# A Nanobody Against a Xanthomonadaceae Antitoxin Domain

The starting design is a 123-residue nanobody (VHH) that sets all three CDR loops against a largely helical surface. Its target is an antitoxin Xre/MbcA/ParS-like toxin-binding domain-containing protein from Xanthomonadaceae. Every structure and outcome described here is computed rather than measured.

Target sequence: MTPQALERRVLALAAGIVADPEKIDAWYRSDPIAVLGGRTAQTLVAAGAGHEVVGFLLDVLRLERTS

Starting design: QVQLQESGGGLVQAGGSLRLSCAASGQISRILYLGWFRQAPGKEREFVALISTVRGTRYYADSVQGRFTISRDNAETTVYLQMNSLKPEDTAVYYCAALEIPRGGLSPSYIYWGQGTQVTVSS

Computed backbone of the complex, before any changes:
């Protein structure tokens, strides 16, 4: 999967959790993900590790739906 | 309100092993991660190991990868940290942590902390 395709999937999954596109964009570019080495989603996707971001988001989505 | 109760700390010689336990109770439905942070004297509290409550994915700090193993008992909300090949650099107060994620959020916004348990590794 290309980095662009992973980026689109990451942003689509985040949109299932957060309603505000500006907050999604800020998170994508700027928020460290502690369990993924403190790197941002953008950095991880660019480094070929976008599937780790997808896994993280799937956990958050599952928690959102079951709680 | 989440309550965390740690046990298992102590004094051990370098190369030795310890097992920490943490029982989590209370309103845990929004807790995404359970695990451990540590704080050495004069240093900031740092991530050690976390386990996802959803899929059980395990995450480790680089400094402990291959030496420490996090696990949990699915019948109870107890997490364990098996610490092998201990080094003097592992000396710290170890805090159980529960990371709560807010509804509609992408990052844990609040961390519940245990009281901490001292681990001392002598050379």

Numbering runs sequentially along each chain, without an antibody scheme. In CDR1, Arg30 forms a salt bridge with target Glu64, and Tyr33 rests on target Val35 and Phe56. In CDR2, Ser52, Val54 and Arg55 gather around target Asp59, while Tyr59 covers target Val35 and Leu36. CDR3 places Leu106 against target Ile17, Val18 and Trp27.

Each candidate adds mutations to the working design, the best binder so far.

## CDR1 and CDR3

What does p.Tyr33Glu/p.Ser107Pro do to the starting design?

Predicted affinity decreases. Binder Glu33 keeps the contact with target Val35 but loses Phe56, and a carboxylate probably suits this nonpolar patch poorly. Binder Pro107 settles on target Trp27 and Phe56, where serine made little contact, but binder Arg30 and Arg103 lose hydrogen bonds to the target backbone.

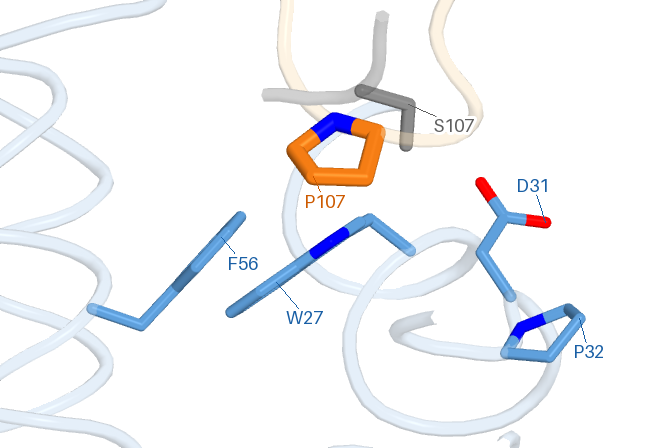
Mutation p.Ser107Pro, with the old side chain gray, the new one orange, and target Trp27, Asp31 and Phe56 blue. Only one of the repeated predictions is pictured each time, with dashes for its possible hydrogen bonds; the discussion ignores those that don't recur across predictions.

How does p.Ser29Lys/p.Leu32Glu/p.Gly105Arg fare?

The predicted effect is strongly negative, and no reliable binding pose emerges. Binder Leu32 lies against target Asp59, so a glutamate there may be repelled. The charges added at lightly engaged binder positions 29 and 105 could also contribute.

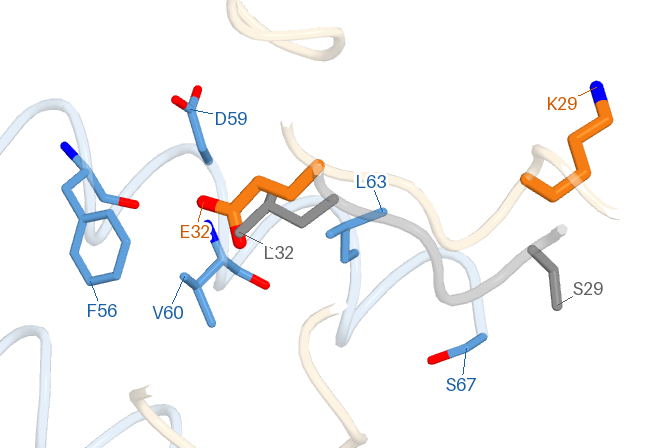
Mutations p.Leu32Glu/p.Ser29Lys near target Asp59, Leu63 and Ser67.

What follows from p.Ser29Thr/p.Ser107Thr?

Predicted affinity is essentially unchanged, and the working design stays. Both serines only graze the target, as do the threonines, so the added methyl groups seem to find little to do.

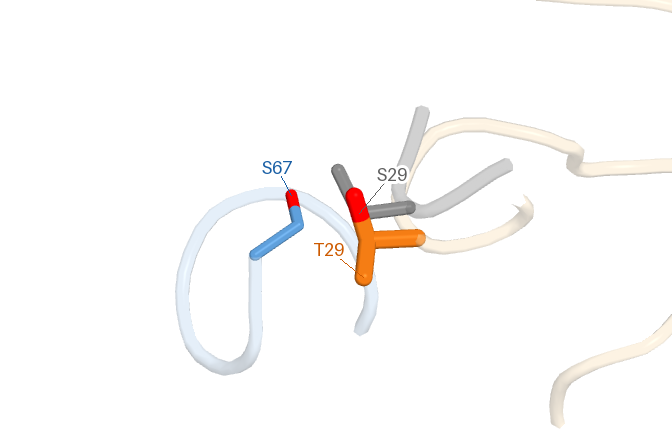
Mutation p.Ser29Thr beside target Ser67.

What is the effect of p.Tyr33Val/p.Gly105Trp?

The pair is expected to hurt badly, and the complex cannot be modelled with confidence. Valine may be too short to replace the ring on target Val35 and Phe56, while tryptophan may crowd a spot where glycine skims target Ile17 and Val60.

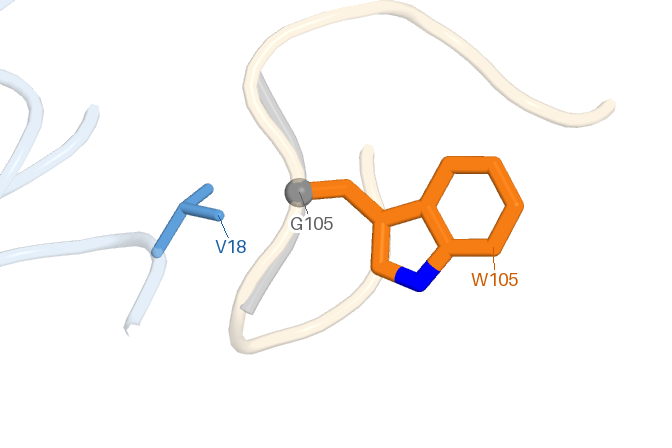
Mutation p.Gly105Trp beside target Val18.

How does p.Leu32Tyr/p.Gly104Leu compare with the working design?

Predicted affinity decreases sharply, leaving no dependable pose. Tyrosine may be too large for leucine's place against target Asp59. Binder Gly104 hydrogen-bonds to target Glu64 through its backbone, an arrangement that a side chain could distort.

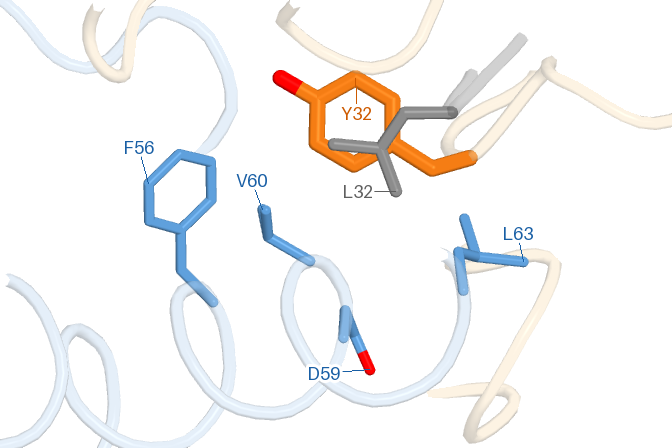
Mutation p.Leu32Tyr among target Phe56, Asp59, Val60 and Leu63.

## CDR2 and the flanking loops

What happens with p.Ser52Lys/p.Tyr59Ile/p.Gly105Tyr?

This candidate is expected to reduce affinity greatly, and its placement is uncertain. It removes the serine hydroxyl bonded to target Asp59 and the ring covering target Val35 and Leu36, while adding bulk to CDR3. Any of these could be responsible.

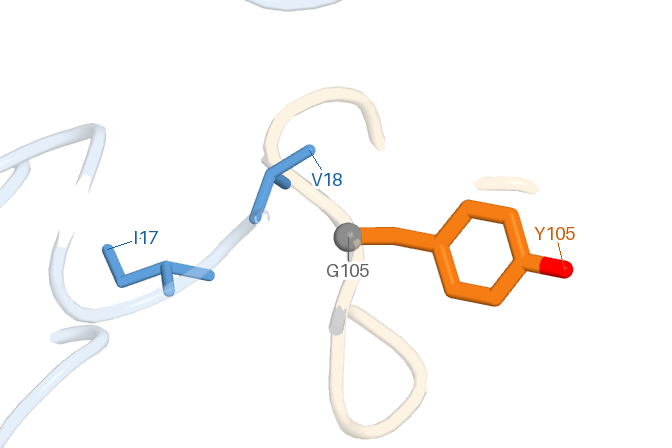
Mutation p.Gly105Tyr near target Ile17 and Val18.

Where does p.Arg103Thr/p.Leu106Thr lead?

Its predicted effect is strongly negative, with no trustworthy structure. In the working design, Arg103 hydrogen-bonds to the backbone of target Glu64 and Ser67, and Leu106 meets the hydrophobic patch around target Trp27. Short, polar threonine probably fills at least one of these roles poorly.

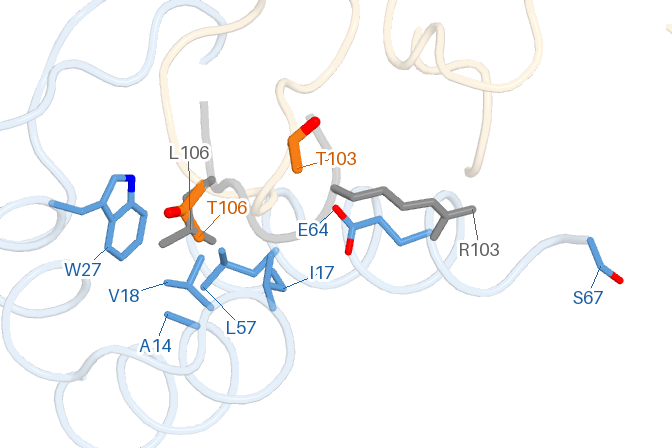
Mutations p.Leu106Thr/p.Arg103Thr with target Ile17, Val18, Trp27, Glu64 and Ser67.

What comes of p.Arg30Ser/p.Thr57Ala/p.Tyr59Glu?

These mutations are expected to hurt, and the pose is unresolved. Serine cannot reproduce arginine's salt bridge with target Glu64, and glutamate brings a charge to nonpolar target Val35 and Leu36. Binder Thr57 only brushes target Asp59 here, so its part is unclear.

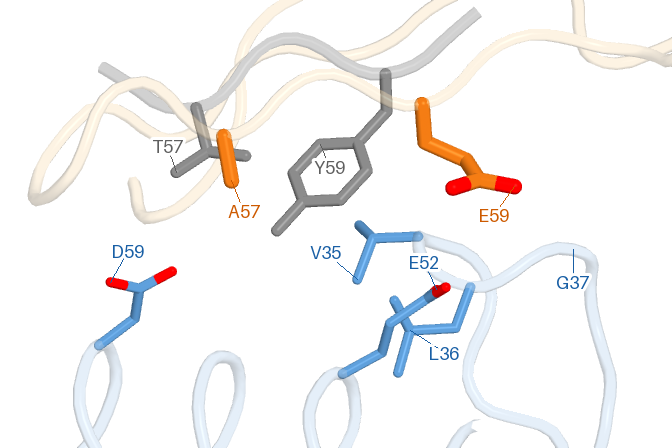
Mutations p.Tyr59Glu/p.Thr57Ala near target Val35, Leu36 and Asp59.

How does the design respond to p.Ser29His/p.Arg30Thr/p.Arg55His?

Predicted affinity decreases steeply, and the binder has no well-defined position. The replaced arginines form salt bridges with target Glu64 and Asp59. Threonine and histidine, shorter and largely uncharged, are unlikely to maintain them.

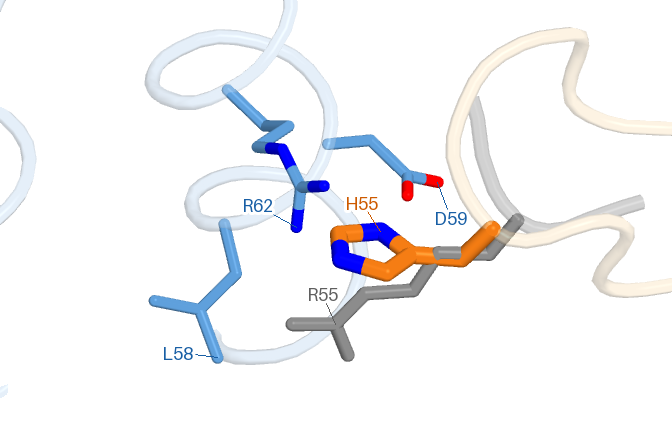
Mutation p.Arg55His beside target Leu58, Asp59 and Arg62.

## Around target Phe56 and Asp59

What does p.Tyr33Phe/p.Pro102Ala change?

Predicted affinity increases, and this candidate becomes the working design. Binder Phe33 stays on target Val35 and Phe56, and binder Ala102, like the proline, hardly reaches target Glu64. Binder Leu32, Phe47 and Arg55 gain contacts with target Val60, Val35 and Arg62, respectively, although binder Arg30 loses its salt bridge and its hydrogen bond to the backbone of target Leu63. Dropping the hydroxyl may suit the nonpolar patch, or removing proline may relax CDR3; neither mutation is tested alone.

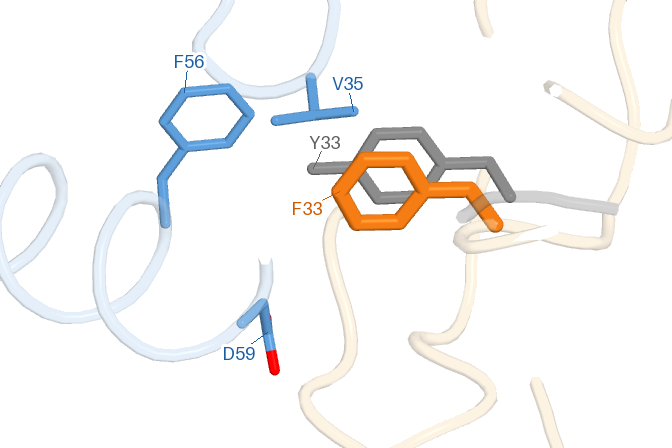
Mutation p.Tyr33Phe with target Val35, Phe56 and Asp59.

On this background, what does p.Arg55Glu/p.Tyr59Phe do?

It is expected to reduce affinity substantially. Binder Glu55 forms a salt bridge with target Arg62, but gives up arginine's bridge to target Asp59 and hydrogen bond to the backbone of target Gly55. Binder Phe59 still covers target Val35 and Leu36, yet lacks the hydroxyl that bonds to target Asp59 in the working design. Binder Val54 and Thr57 also lose contacts with that aspartate, suggesting that the new ion pair cannot replace the network around it.

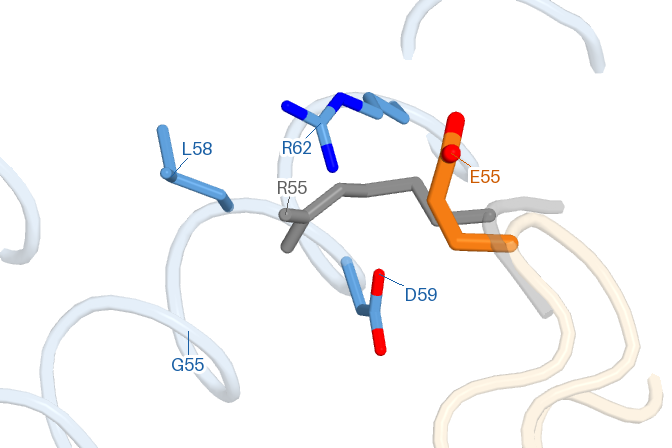
Mutation p.Arg55Glu among target Gly55, Leu58, Asp59 and Arg62.

What results from p.Arg58Thr/p.Ile101Tyr/p.Gly105Ser?

The predicted effect is strongly positive, and all three mutations join the working design. Binder Tyr101 lies against target Phe56, whereas isoleucine in the preceding working design only grazes target Leu63. Binder Phe33 also gains contact with target Asp59. The added aromatic packing is a plausible cause, since binder position 58 makes no steady contact and position 105 remains marginal, but the contributions cannot be separated.

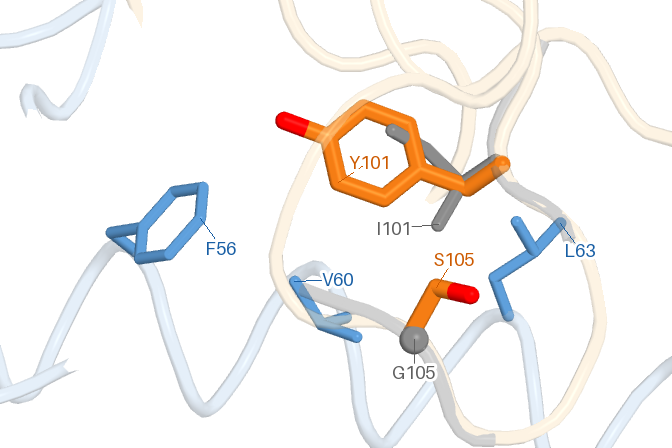
Mutations p.Gly105Ser/p.Ile101Tyr with target Phe56, Val60 and Leu63.

How does p.Thr57Ile/p.Tyr101Ser turn out?

Predicted affinity decreases greatly, without a credible pose. Isoleucine cannot make threonine's hydrogen bond to target Asp59, and serine is probably too small to reach target Phe56.

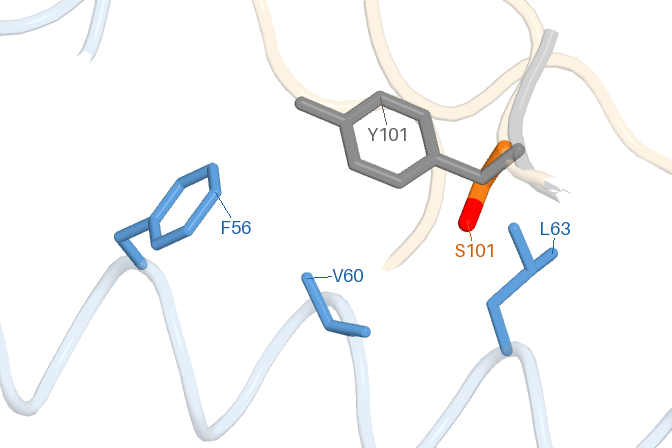
Mutation p.Tyr101Ser near target Phe56, Val60 and Leu63.

What about p.Ser29Thr/p.Tyr59Ala?

The predicted effect is negative. Binder Ala59 retains target Val35 but loses Leu36 and the hydrogen bond to target Asp59, against which binder Phe33 and Ser52 also stop packing. Binder Thr29 remains peripheral, as in the earlier neutral candidate, so the missing tyrosine is the likelier cause.

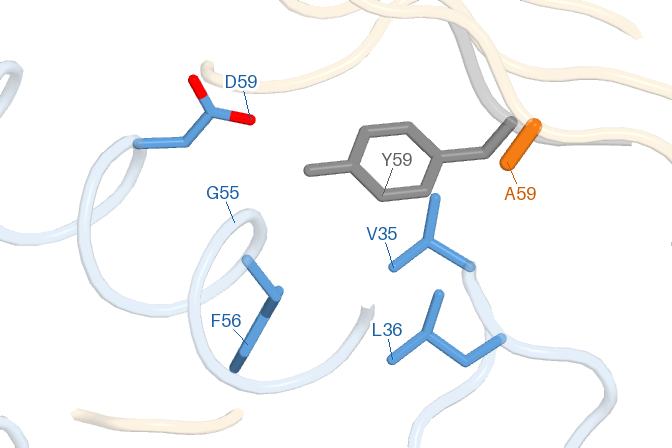
Mutation p.Tyr59Ala with target Val35, Leu36 and Asp59.

## The nonpolar surface facing CDR3

What is the outcome of p.Arg55Lys/p.Tyr101Val/p.Leu106Tyr?

The combination is expected to hurt severely, and no convincing complex emerges. Lysine keeps the charge facing target Asp59 but lacks arginine's hydrogen-bonding geometry. Valine removes the ring on target Phe56, and tyrosine may overfill leucine's site by target Trp27.

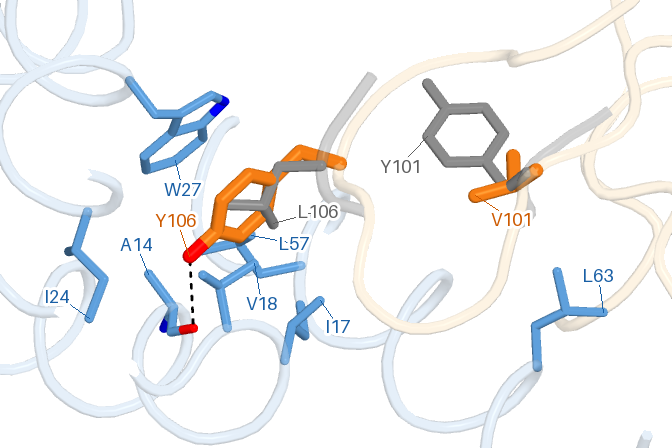
Mutations p.Leu106Tyr/p.Tyr101Val with target Ile17, Val18, Trp27 and Leu63.

How does p.Leu32Val/p.Tyr101Val/p.Ser105Asp perform?

A large decrease in affinity is predicted, and the pose is too uncertain to inspect. The valines shorten side chains that rest on target Phe56, Asp59, Val60 and Leu63, possibly leaving gaps. The new aspartate may also be repelled by target Glu64.

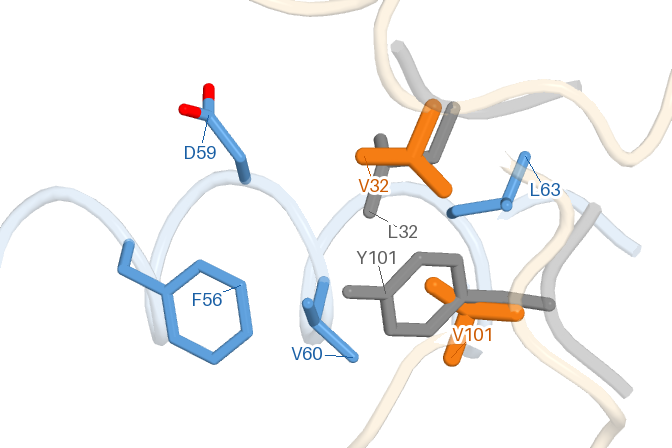
Mutations p.Leu32Val/p.Tyr101Val along target Phe56, Asp59, Val60 and Leu63.

What does p.Tyr59Val/p.Leu106Gln bring?

It is expected to reduce affinity sharply, again without a reliable structure. Valine lacks tyrosine's reach and its hydroxyl for target Asp59. Glutamine offers a polar amide to target Ile17, Val18 and Trp27, where burying it is probably costly.

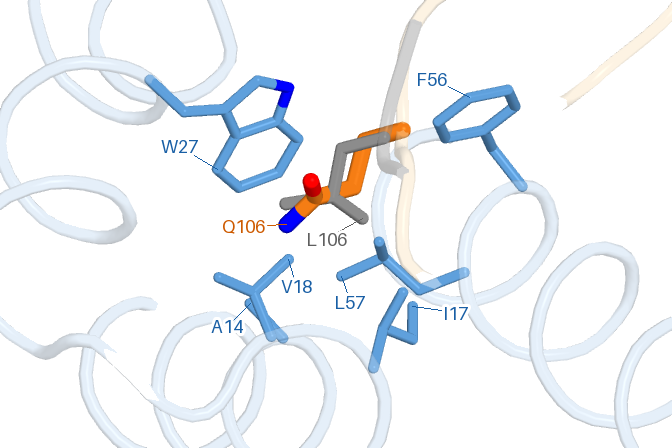
Mutation p.Leu106Gln near target Ile17, Val18 and Trp27.

## The whole interface

The best design overall carries p.Tyr33Phe/p.Arg58Thr/p.Ile101Tyr/p.Pro102Ala/p.Gly105Ser. Together these mutations are expected to enhance affinity greatly over the start, and the interface is modelled with confidence.

Final design: QVQLQESGGGLVQAGGSLRLSCAASGQISRILFLGWFRQAPGKEREFVALISTVRGTTYYADSVQGRFTISRDNAETTVYLQMNSLKPEDTAVYYCAALEYARGSLSPSYIYWGQGTQVTVSS

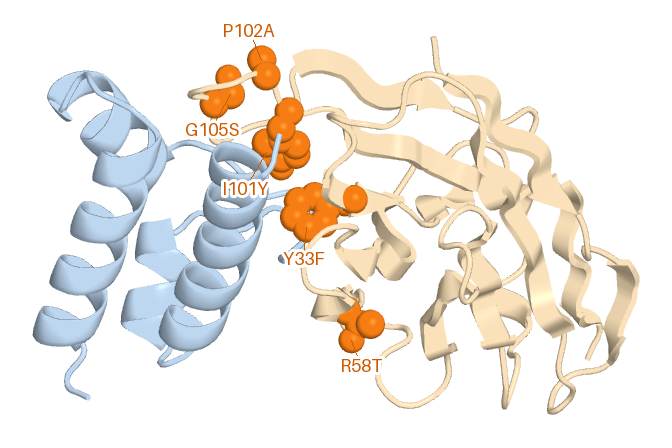
The final complex, with the target pale blue, the binder pale orange, and side chains that differ from the start as orange spheres.

The predictions favor a binder that surrounds target Asp59 with a positive charge from Arg55 and hydroxyls from Ser52, Thr57 and Tyr59. Beside this network, they favor aromatic rings at binder positions 33 and 101 against target Phe56, and the ring of binder Tyr59 over target Val35 and Leu36. Leucine appears to suit binder position 32, along the target helix, and position 106, against target Ile17, Val18 and Trp27. Binder Arg30, Arg103 and Gly104 supply polar contacts around target Glu64 and Ser67.

Because every candidate combines mutations, these preferences are inferences. With that caution, the predictions favor keeping binder position 105 small and neutral. They disfavor acidic or polar replacements at the hydrophobic contacts, shrinking the aromatic side chains, and stripping target Asp59 of its partners.